Student: What surface of the target, a UPF0033 domain-containing protein from Desulfurivibrio, does this nanobody cover?

Tutor: A helix, the loop leading into it and the strand before that, which mix greasy and charged side chains. Every structure and outcome here is a computed prediction, with nothing measured.

Student: The target is: MSAAATPETIELDILGQVCPACLLVVLKEINQRRQEISDGQTRLLIRTDHRNATVTVTESARKMGYRVEVEKVDTYYQIVVDRH

The starting nanobody, numbered sequentially along its chain, is: QVQLQESGGGLVQAGGSLRLSCAASGSISSNYVMGWYRQAPGKEREFVAAITDDGMILYADSVKGRFTISRDNAKNTVYLQMNSLKPEDTAVYYCAVHELRGRALSYWGQGTQVTVSS

Predicted starting complex, target first:
């Protein structure tokens, strides 16, 4: 089994937090892990209860060159960030 | 635990400038953001600007081009240079630290009053 077959999922929980500055912490985490994400070792799963947070994260992460998927799950949103 | 000390507020005429400072002390994780929020009477606290320790910056649209956030990493201090001030910038300005350790945690200062007269 190759190390790239299933990336490690790192979960970041910002439910109930004041935005948008908390989103910058999320973006910093993405940037700090850029090699892990870019080489397919890691993907990030971010949970937020704010739709506007999904827009901000998506726009910024895509400008950094990542694939970003957003899904609403019951009462919150999940944002998955992985390599393109 | 993070303690925040704000300074630099005051009264200024429209068109003038102020510089706010916020010094953070205590235990801070390596993944954090410092920033500024403001709250005018009868309104919700709104975001102004934030900066990471590695130089990522975000501004509210209402202050872009007029306000500049910067930091001194050696002192864990963030600055907000406010130029071309308008009466609508009048508010209590709060410093905040946001850290992420699996979940987000936020710490707030006591606030400093900025009053812009016409």
């Amino acid at each position: 089994m190759s190390a790239a077959a299933t990336p490690e999922t790192i979960e970041l929980d910002i439910l109930g937090q004041v935005c948008p500055a908390c989103l910058l912490v999320v973006l910093k985490e993405i940037n700090q892990r850029r090699q892990e994400i870019s080489d397919g070792q890691t993907r990030l799963l971010i949970r937020t209860d704010h739709r506007n947070a999904t827009v901000t994260v998506t726009e910024s992460a895509r400008k950094m060159g990542y694939r970003v998927e957003v899904e609403k799950v019951d009462t919150y949103y999940q944002i998955v960030v992985d390599r393109h | 635990q993070v303690q925040l000390q704000e300074s630099g507020g005051g009264l200024v005429q429209a068109g003038g400038s102020l510089r706010l400072s916020c010094a953070a002390s205590g235990s801070i994780s390596s993944n954090y953001v410092m920033g500024w929020y403001r709250q005018a009477p009868g309104k919700e606290r709104e975001f102004v600007a934030a900066i990471t320790d590695d130089g990522m910056i975000l501004y509210a649209d209402s202050v872009k081009g007029r306000f500049t956030i910067s930091r001194d990493n050696a002192k864990n201090t963030v600055y907000l240079q406010m130029n071309s001030l308008k009466p609508e910038d009048t508010a209590v300005y709060y410093c905040a630290v946001h850290e992420l350790r699996g979940r987000a945690l936020s710490y707030w200062g006591q606030g400093t009053q900025v009053t812009v007269s016409s």

Tutor: That start has no reliable pose on the target. It is our first working design, and each mutant is compared with the working design of the moment.

Student: What do S30→F in CDR1, L58→N in CDR2 and R103→W in CDR3 do together?

Tutor: Computed binding stays about level, so we keep the start. N58 rests on the target's L24, while F30 and W103 only graze the target's Q32 and D13, leaving both new rings little to bury against.

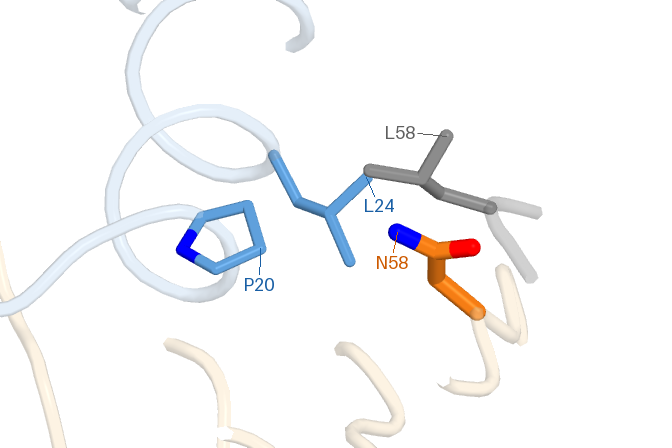
L58→N near the target's P20 and L24, with the old side chain gray, the new one orange and target residues blue. In every panel, a dashed line is a polar contact in that particular model; the description keeps to bonds found in a majority of the models.

Student: And V33→W in CDR1, with A104→L and L105→V in CDR3?

Tutor: The predicted effect is negative. Neither this mutant nor the start settles into a dependable pose, so contacts cannot say why.

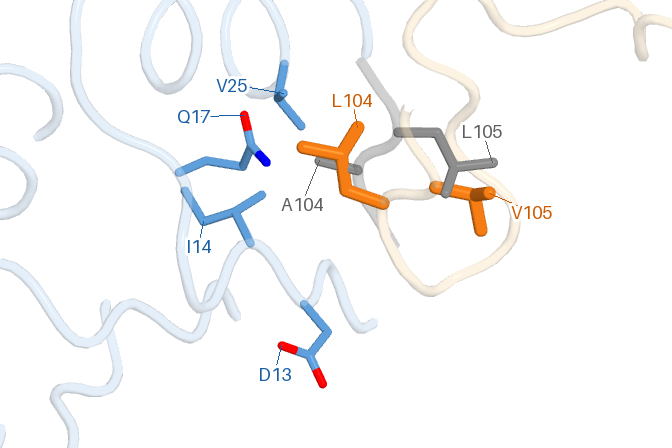
A104→L and L105→V, with the target's D13, I14, Q17 and V25.

Student: What about N31→R in CDR1 plus G102→F in CDR3?

Tutor: Computed binding goes down. Both side chains grow, but the pose remains uncertain and neither can be singled out.

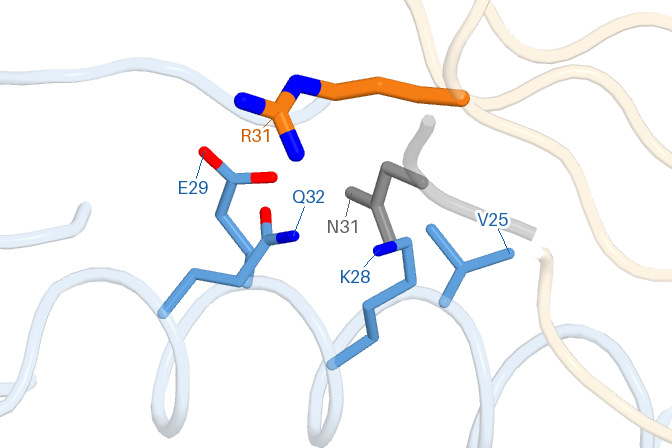
N31→R, with the target's V25, K28, E29 and Q32.

Student: Y32→N alone, in CDR1?

Tutor: The prediction hardly moves. Trading the ring for a small amide still gives no trustworthy pose.

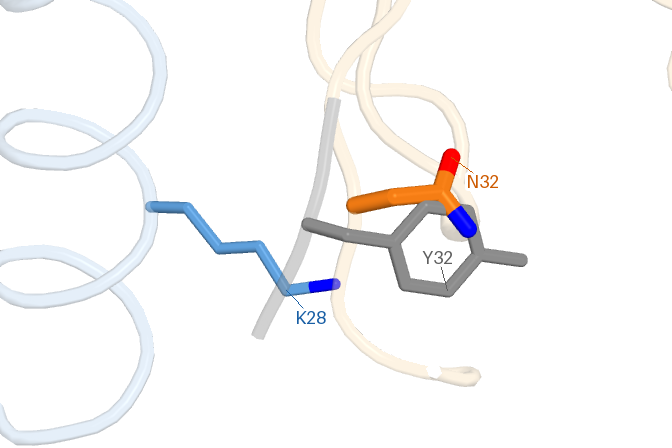
Y32→N, with the target's K28.

Student: And A104→V alone?

Tutor: The predicted effect is positive, and this becomes the working design. A defined pose appears, with V104 against the target's I14 and Q17 and its backbone hydrogen-bonded to Q17 and to the backbone of D13. Valine is greasier than alanine and favors an extended chain, which probably helps CDR3 lie along the target's strand.

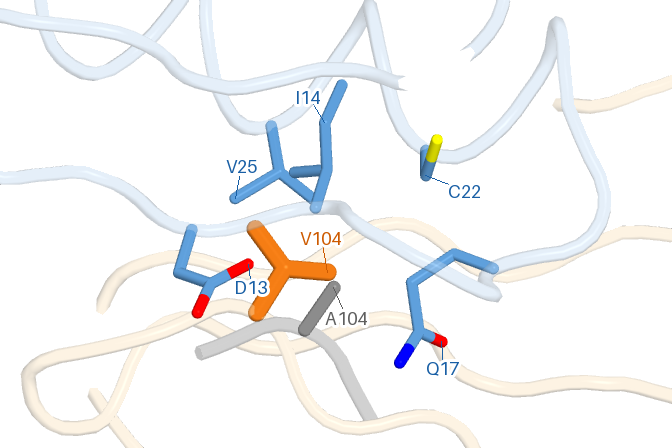
A104→V, with the target's D13, I14, Q17, C22 and V25.

Student: What happens with L100→I and G102→R in CDR3?

Tutor: Computed binding goes down. L100 had lain against the target's L12 and E29, and G102 had brushed its E11. The mutant has no reliable pose, so there are no new contacts to interpret.

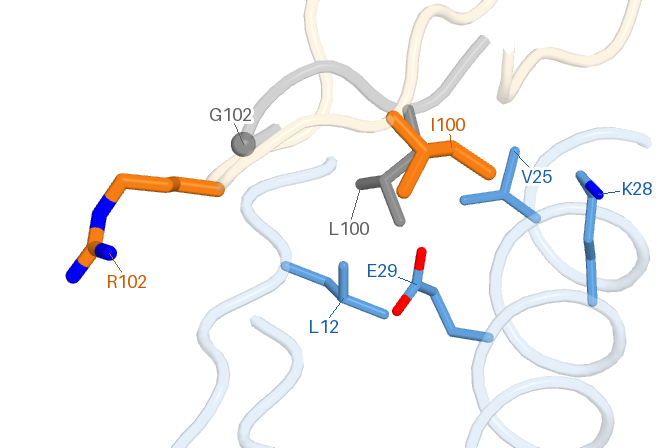
L100→I and G102→R, with the target's L12, V25, K28 and E29.

Student: Suppose H98→W, also in CDR3, joins L100→I and G102→R.

Tutor: Computed binding goes up, and all three swaps enter the working design. H98 touched the target's A21 and C22; W98 stays on A21 and hydrogen-bonds to Q17. I100 meets the target's V25 and E29. R102 forms a salt bridge with the target's E11 and pairs backbones with D13, despite a nearby like charge, the target's R47. The nanobody's N31, Y37 and M56 also gain contacts, though its F47 leaves the target's A21.

Only W98 separates this mutant from the previous one, so it makes the difference here, perhaps because its broad ring steadies CDR3.

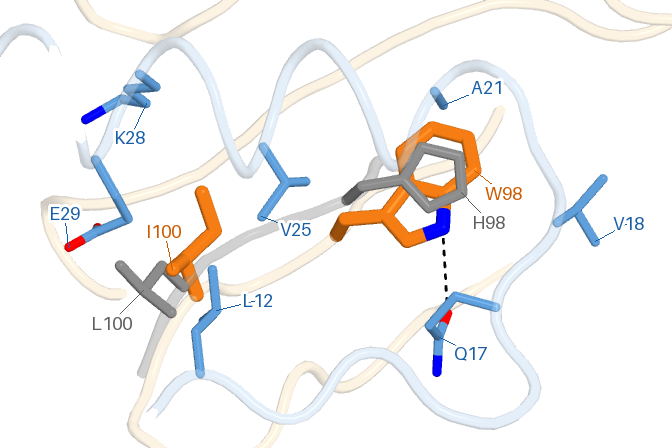
H98→W and L100→I, with target residues including Q17, A21, V25 and E29.

Student: How about T52→S in CDR2 with E99→L in CDR3?

Tutor: The predicted effect is strongly positive, and both are carried forward. T52 touched the target's L24 and K28, whereas S52 touches only K28. Position 99 has no lasting contact before or after. Elsewhere, the nanobody's F47 regains the target's A21, W98 reaches V25 and I100 reaches K28. The binder may seat more snugly against the helix, but neither swap can take the credit alone.

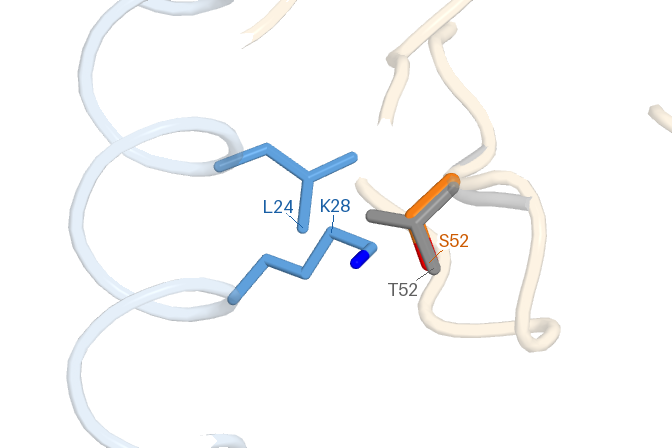
T52→S, with the target's L24 and K28.

Student: What of N31→M with I51→V in CDR2?

Tutor: Computed binding drops sharply. N31 hydrogen-bonded to the target's K28 and E29; methionine's side chain cannot replace those bonds and finds no stable partner. Position 51 skims the target's L24 either way. The nanobody's Y32 and D53 gain packing on K28, while S52 and I100 lose it. The missing amide is a plausible cause, though not an isolated one.

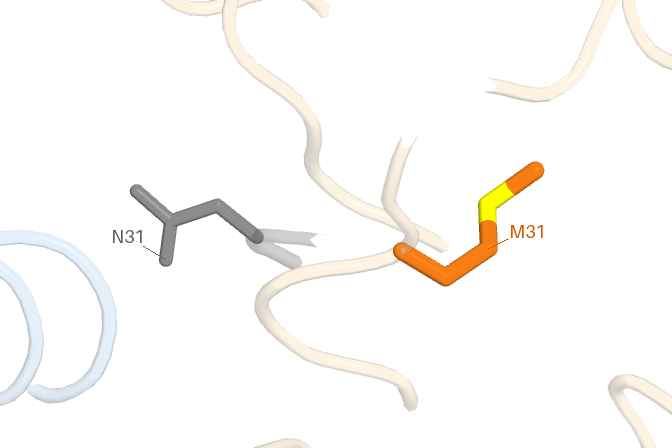
N31→M, with the old binder laid onto the new pose and no target residue close enough to draw.

Student: D54→T, in CDR2?

Tutor: The predicted effect is neutral, and we keep D54. It leans on the target's K28, which threonine scarcely reaches, so that contact seems dispensable.

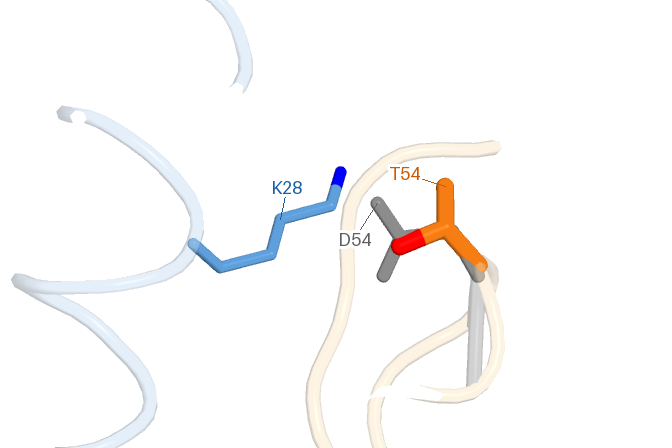
D54→T, with the target's K28.

Student: And I100→M together with V104→Y?

Tutor: Computed binding goes far down, and the pose becomes unreliable. I100 had covered the target's V25 and K28, and V104 had nestled among its L12, I14 and Q17. A flexible chain and a large ring may fit poorly where compact, branched side chains sat.

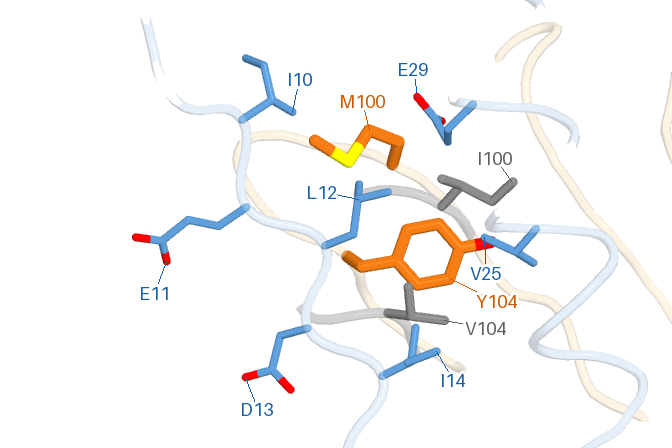
V104→Y and I100→M, with target residues including L12, D13, I14 and V25.

Student: What if Y32→N comes with I100→L and R102→G?

Tutor: The predicted effect is strongly negative. Position 32 only brushes the target's K28, as before. L100 sits on the target's L12 instead of V25 and K28, and G102 gives up the E11 salt bridge and the backbone bond to D13. The nanobody's D54 gains a salt bridge to K28, but CDR3's weaker hold on the strand probably matters more. The swaps' shares cannot be separated.

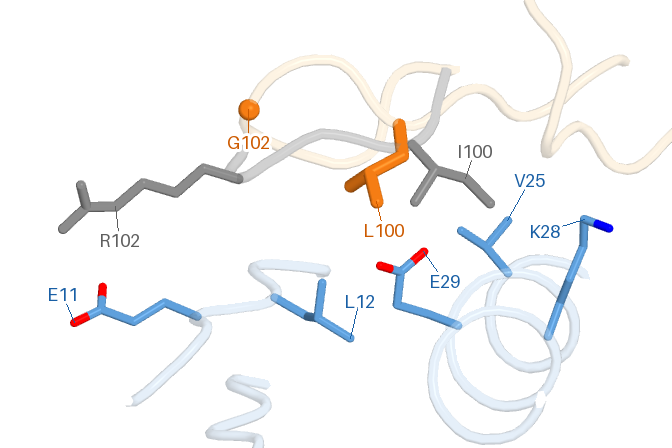
I100→L and R102→G, with the target's E11, L12, V25, K28 and E29.

Student: L105→K, in CDR3?

Tutor: Computed binding is essentially unchanged, so L105 stays. It only grazes the target's Q17, and lysine makes no persistent contact, suggesting an exposed position that tolerates charge.

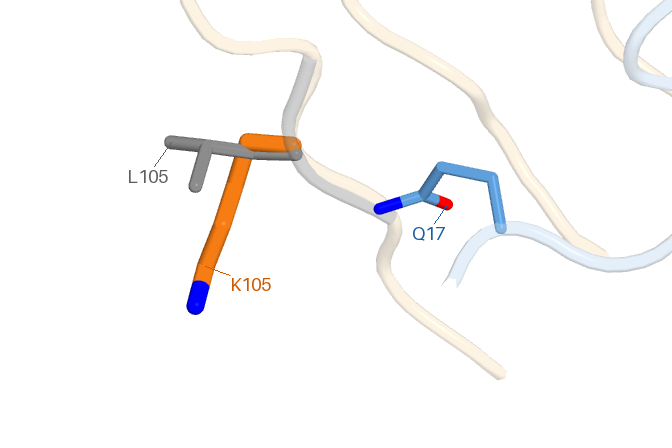
L105→K, with the target's Q17.

Student: And I57→V, in CDR2?

Tutor: No real change is predicted, and I57 remains. Both side chains just skim the target's L24, so trimming a carbon likely costs little.

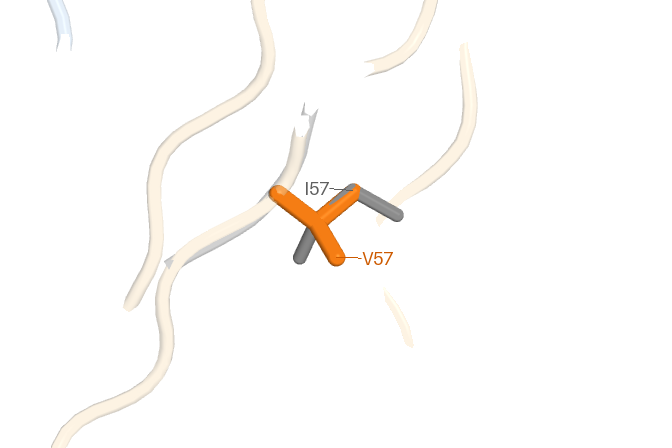
I57→V, with no target residue close enough to draw.

Student: What does S106→Y do in CDR3?

Tutor: Computed binding goes down steeply. Serine hydrogen-bonded to the target's Q17; tyrosine lies against Q17 and bonds to the backbone of G16. Meanwhile the nanobody's R102 loses its backbone bond to the target's D13, and Y37 its bond to C19. The ring seems to win local contacts by shifting the binder off better ones.

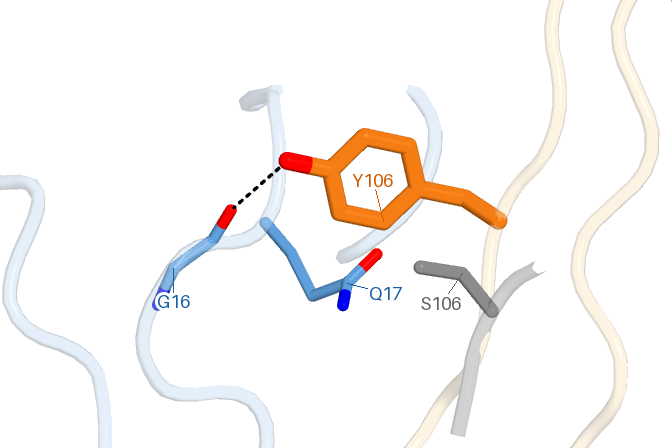
S106→Y, with the target's G16 and Q17.

Student: Consider D53→E in CDR2, with V104→W and S106→L.

Tutor: The predicted effect is large and negative. E53 preserves aspartate's salt bridge to the target's K28. W104 abandons valine's site and backbone bonds for the target's V25, K28 and E29, and L106 trades the Q17 hydrogen bond for contact with V18. Bulk apparently displaces CDR3, though no single swap is isolated.

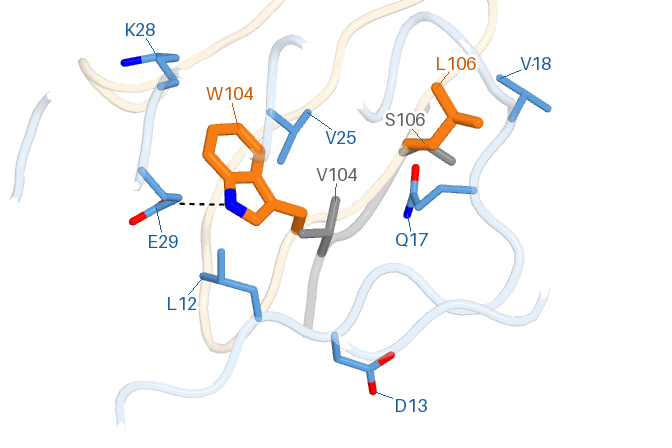
V104→W and S106→L, with target residues including D13, Q17, V18, V25 and E29.

Student: How does I51→V fare with W98→K?

Tutor: Computed binding falls a long way. Position 51 still barely reaches the target's L24. K98 keeps the hydrogen bond to the target's Q17 but misses A21 and V25, which tryptophan covered, and the nanobody's V33 and Y37 lose contacts too. The ring's greasy face probably matters, although I51→V, present in both this mutant and the N31→M one, may contribute.

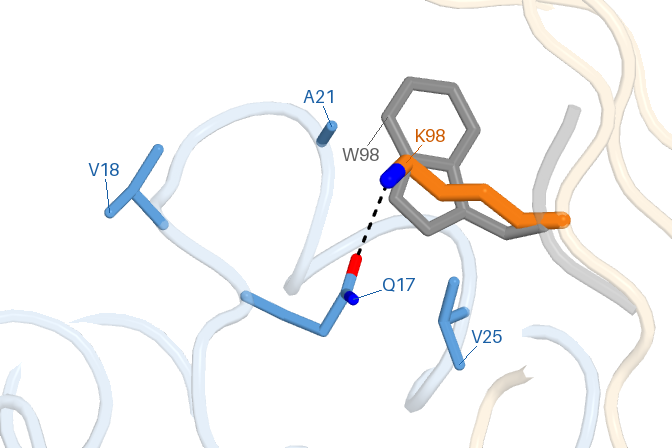
W98→K, with the target's Q17, V18, A21 and V25.

Student: And V104→R?

Tutor: The predicted effect is heavily negative. Arginine keeps none of valine's packing or backbone bonds, and the nanobody's R102 also comes away from the target's E11 and D13. A long, charged side chain seems unable to fit this greasy spot, and so loosens the neighboring stretch of CDR3.

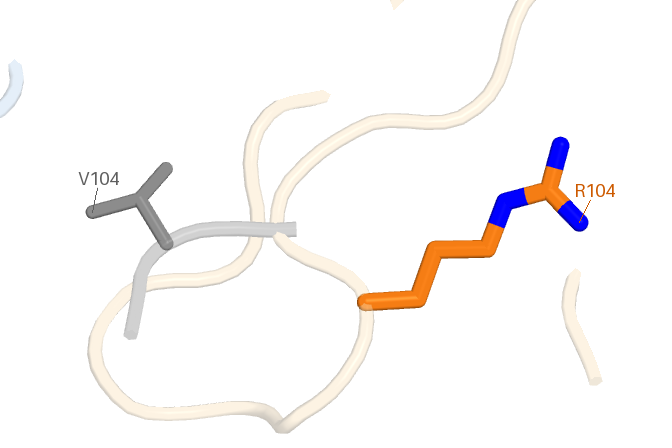
V104→R, with the old binder laid onto the new pose and no target residue close enough to draw.

Student: Which design comes out best overall?

Tutor: The one carrying T52→S, H98→W, E99→L, L100→I, G102→R and A104→V. Its computed binding is far above the start's, and its interface is confidently predicted.

Its sequence is: QVQLQESGGGLVQAGGSLRLSCAASGSISSNYVMGWYRQAPGKEREFVAAISDDGMILYADSVKGRFTISRDNAKNTVYLQMNSLKPEDTAVYYCAVWLIRRRVLSYWGQGTQVTVSS

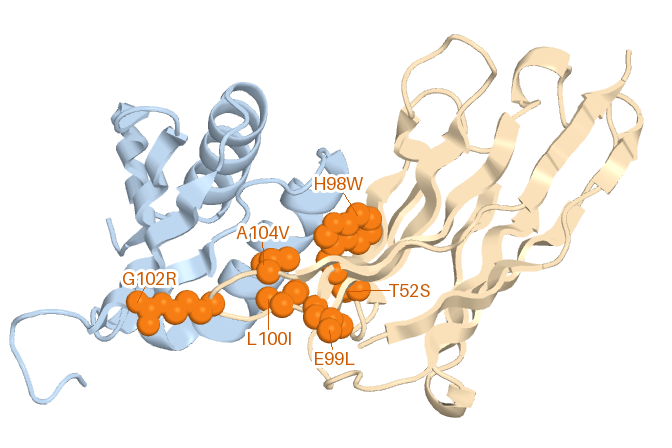
The whole final complex, with the target pale blue, the binder pale orange and side chains that differ from the start as orange spheres.

Student: So what does this target want from a binder?

Tutor: The predictions favor a CDR3 that runs backbone to backbone with the target's D13. That goes with a compact, branched valine at binder position 104, against the target's L12, I14 and Q17, and arginines at 102 and 103 facing its E11 and D13. The target's Q17 takes hydrogen bonds from the binder's small S106 and from W98, whose ring also covers A21 and V25.

Along the target's helix and the loop before it, they favor hydrophobic cover from the binder's V33, Y37, F47, M56, L58, I100 and W108, with polar partners for the charges: N31 for the target's K28 and E29, and an acid at 53 for K28. Several of these were never varied alone. S52 and L99 are favored as a pair, while binder positions 54, 57 and 105 tolerate the swaps tried.

They argue against anything bulkier than valine at 104 or serine at 106 and, less cleanly, against losing the ring at 98, the amide at 31 or the arginine at 102 from this design. Above all, they disfavor new contacts that come at the cost of CDR3's pairing with the target's strand.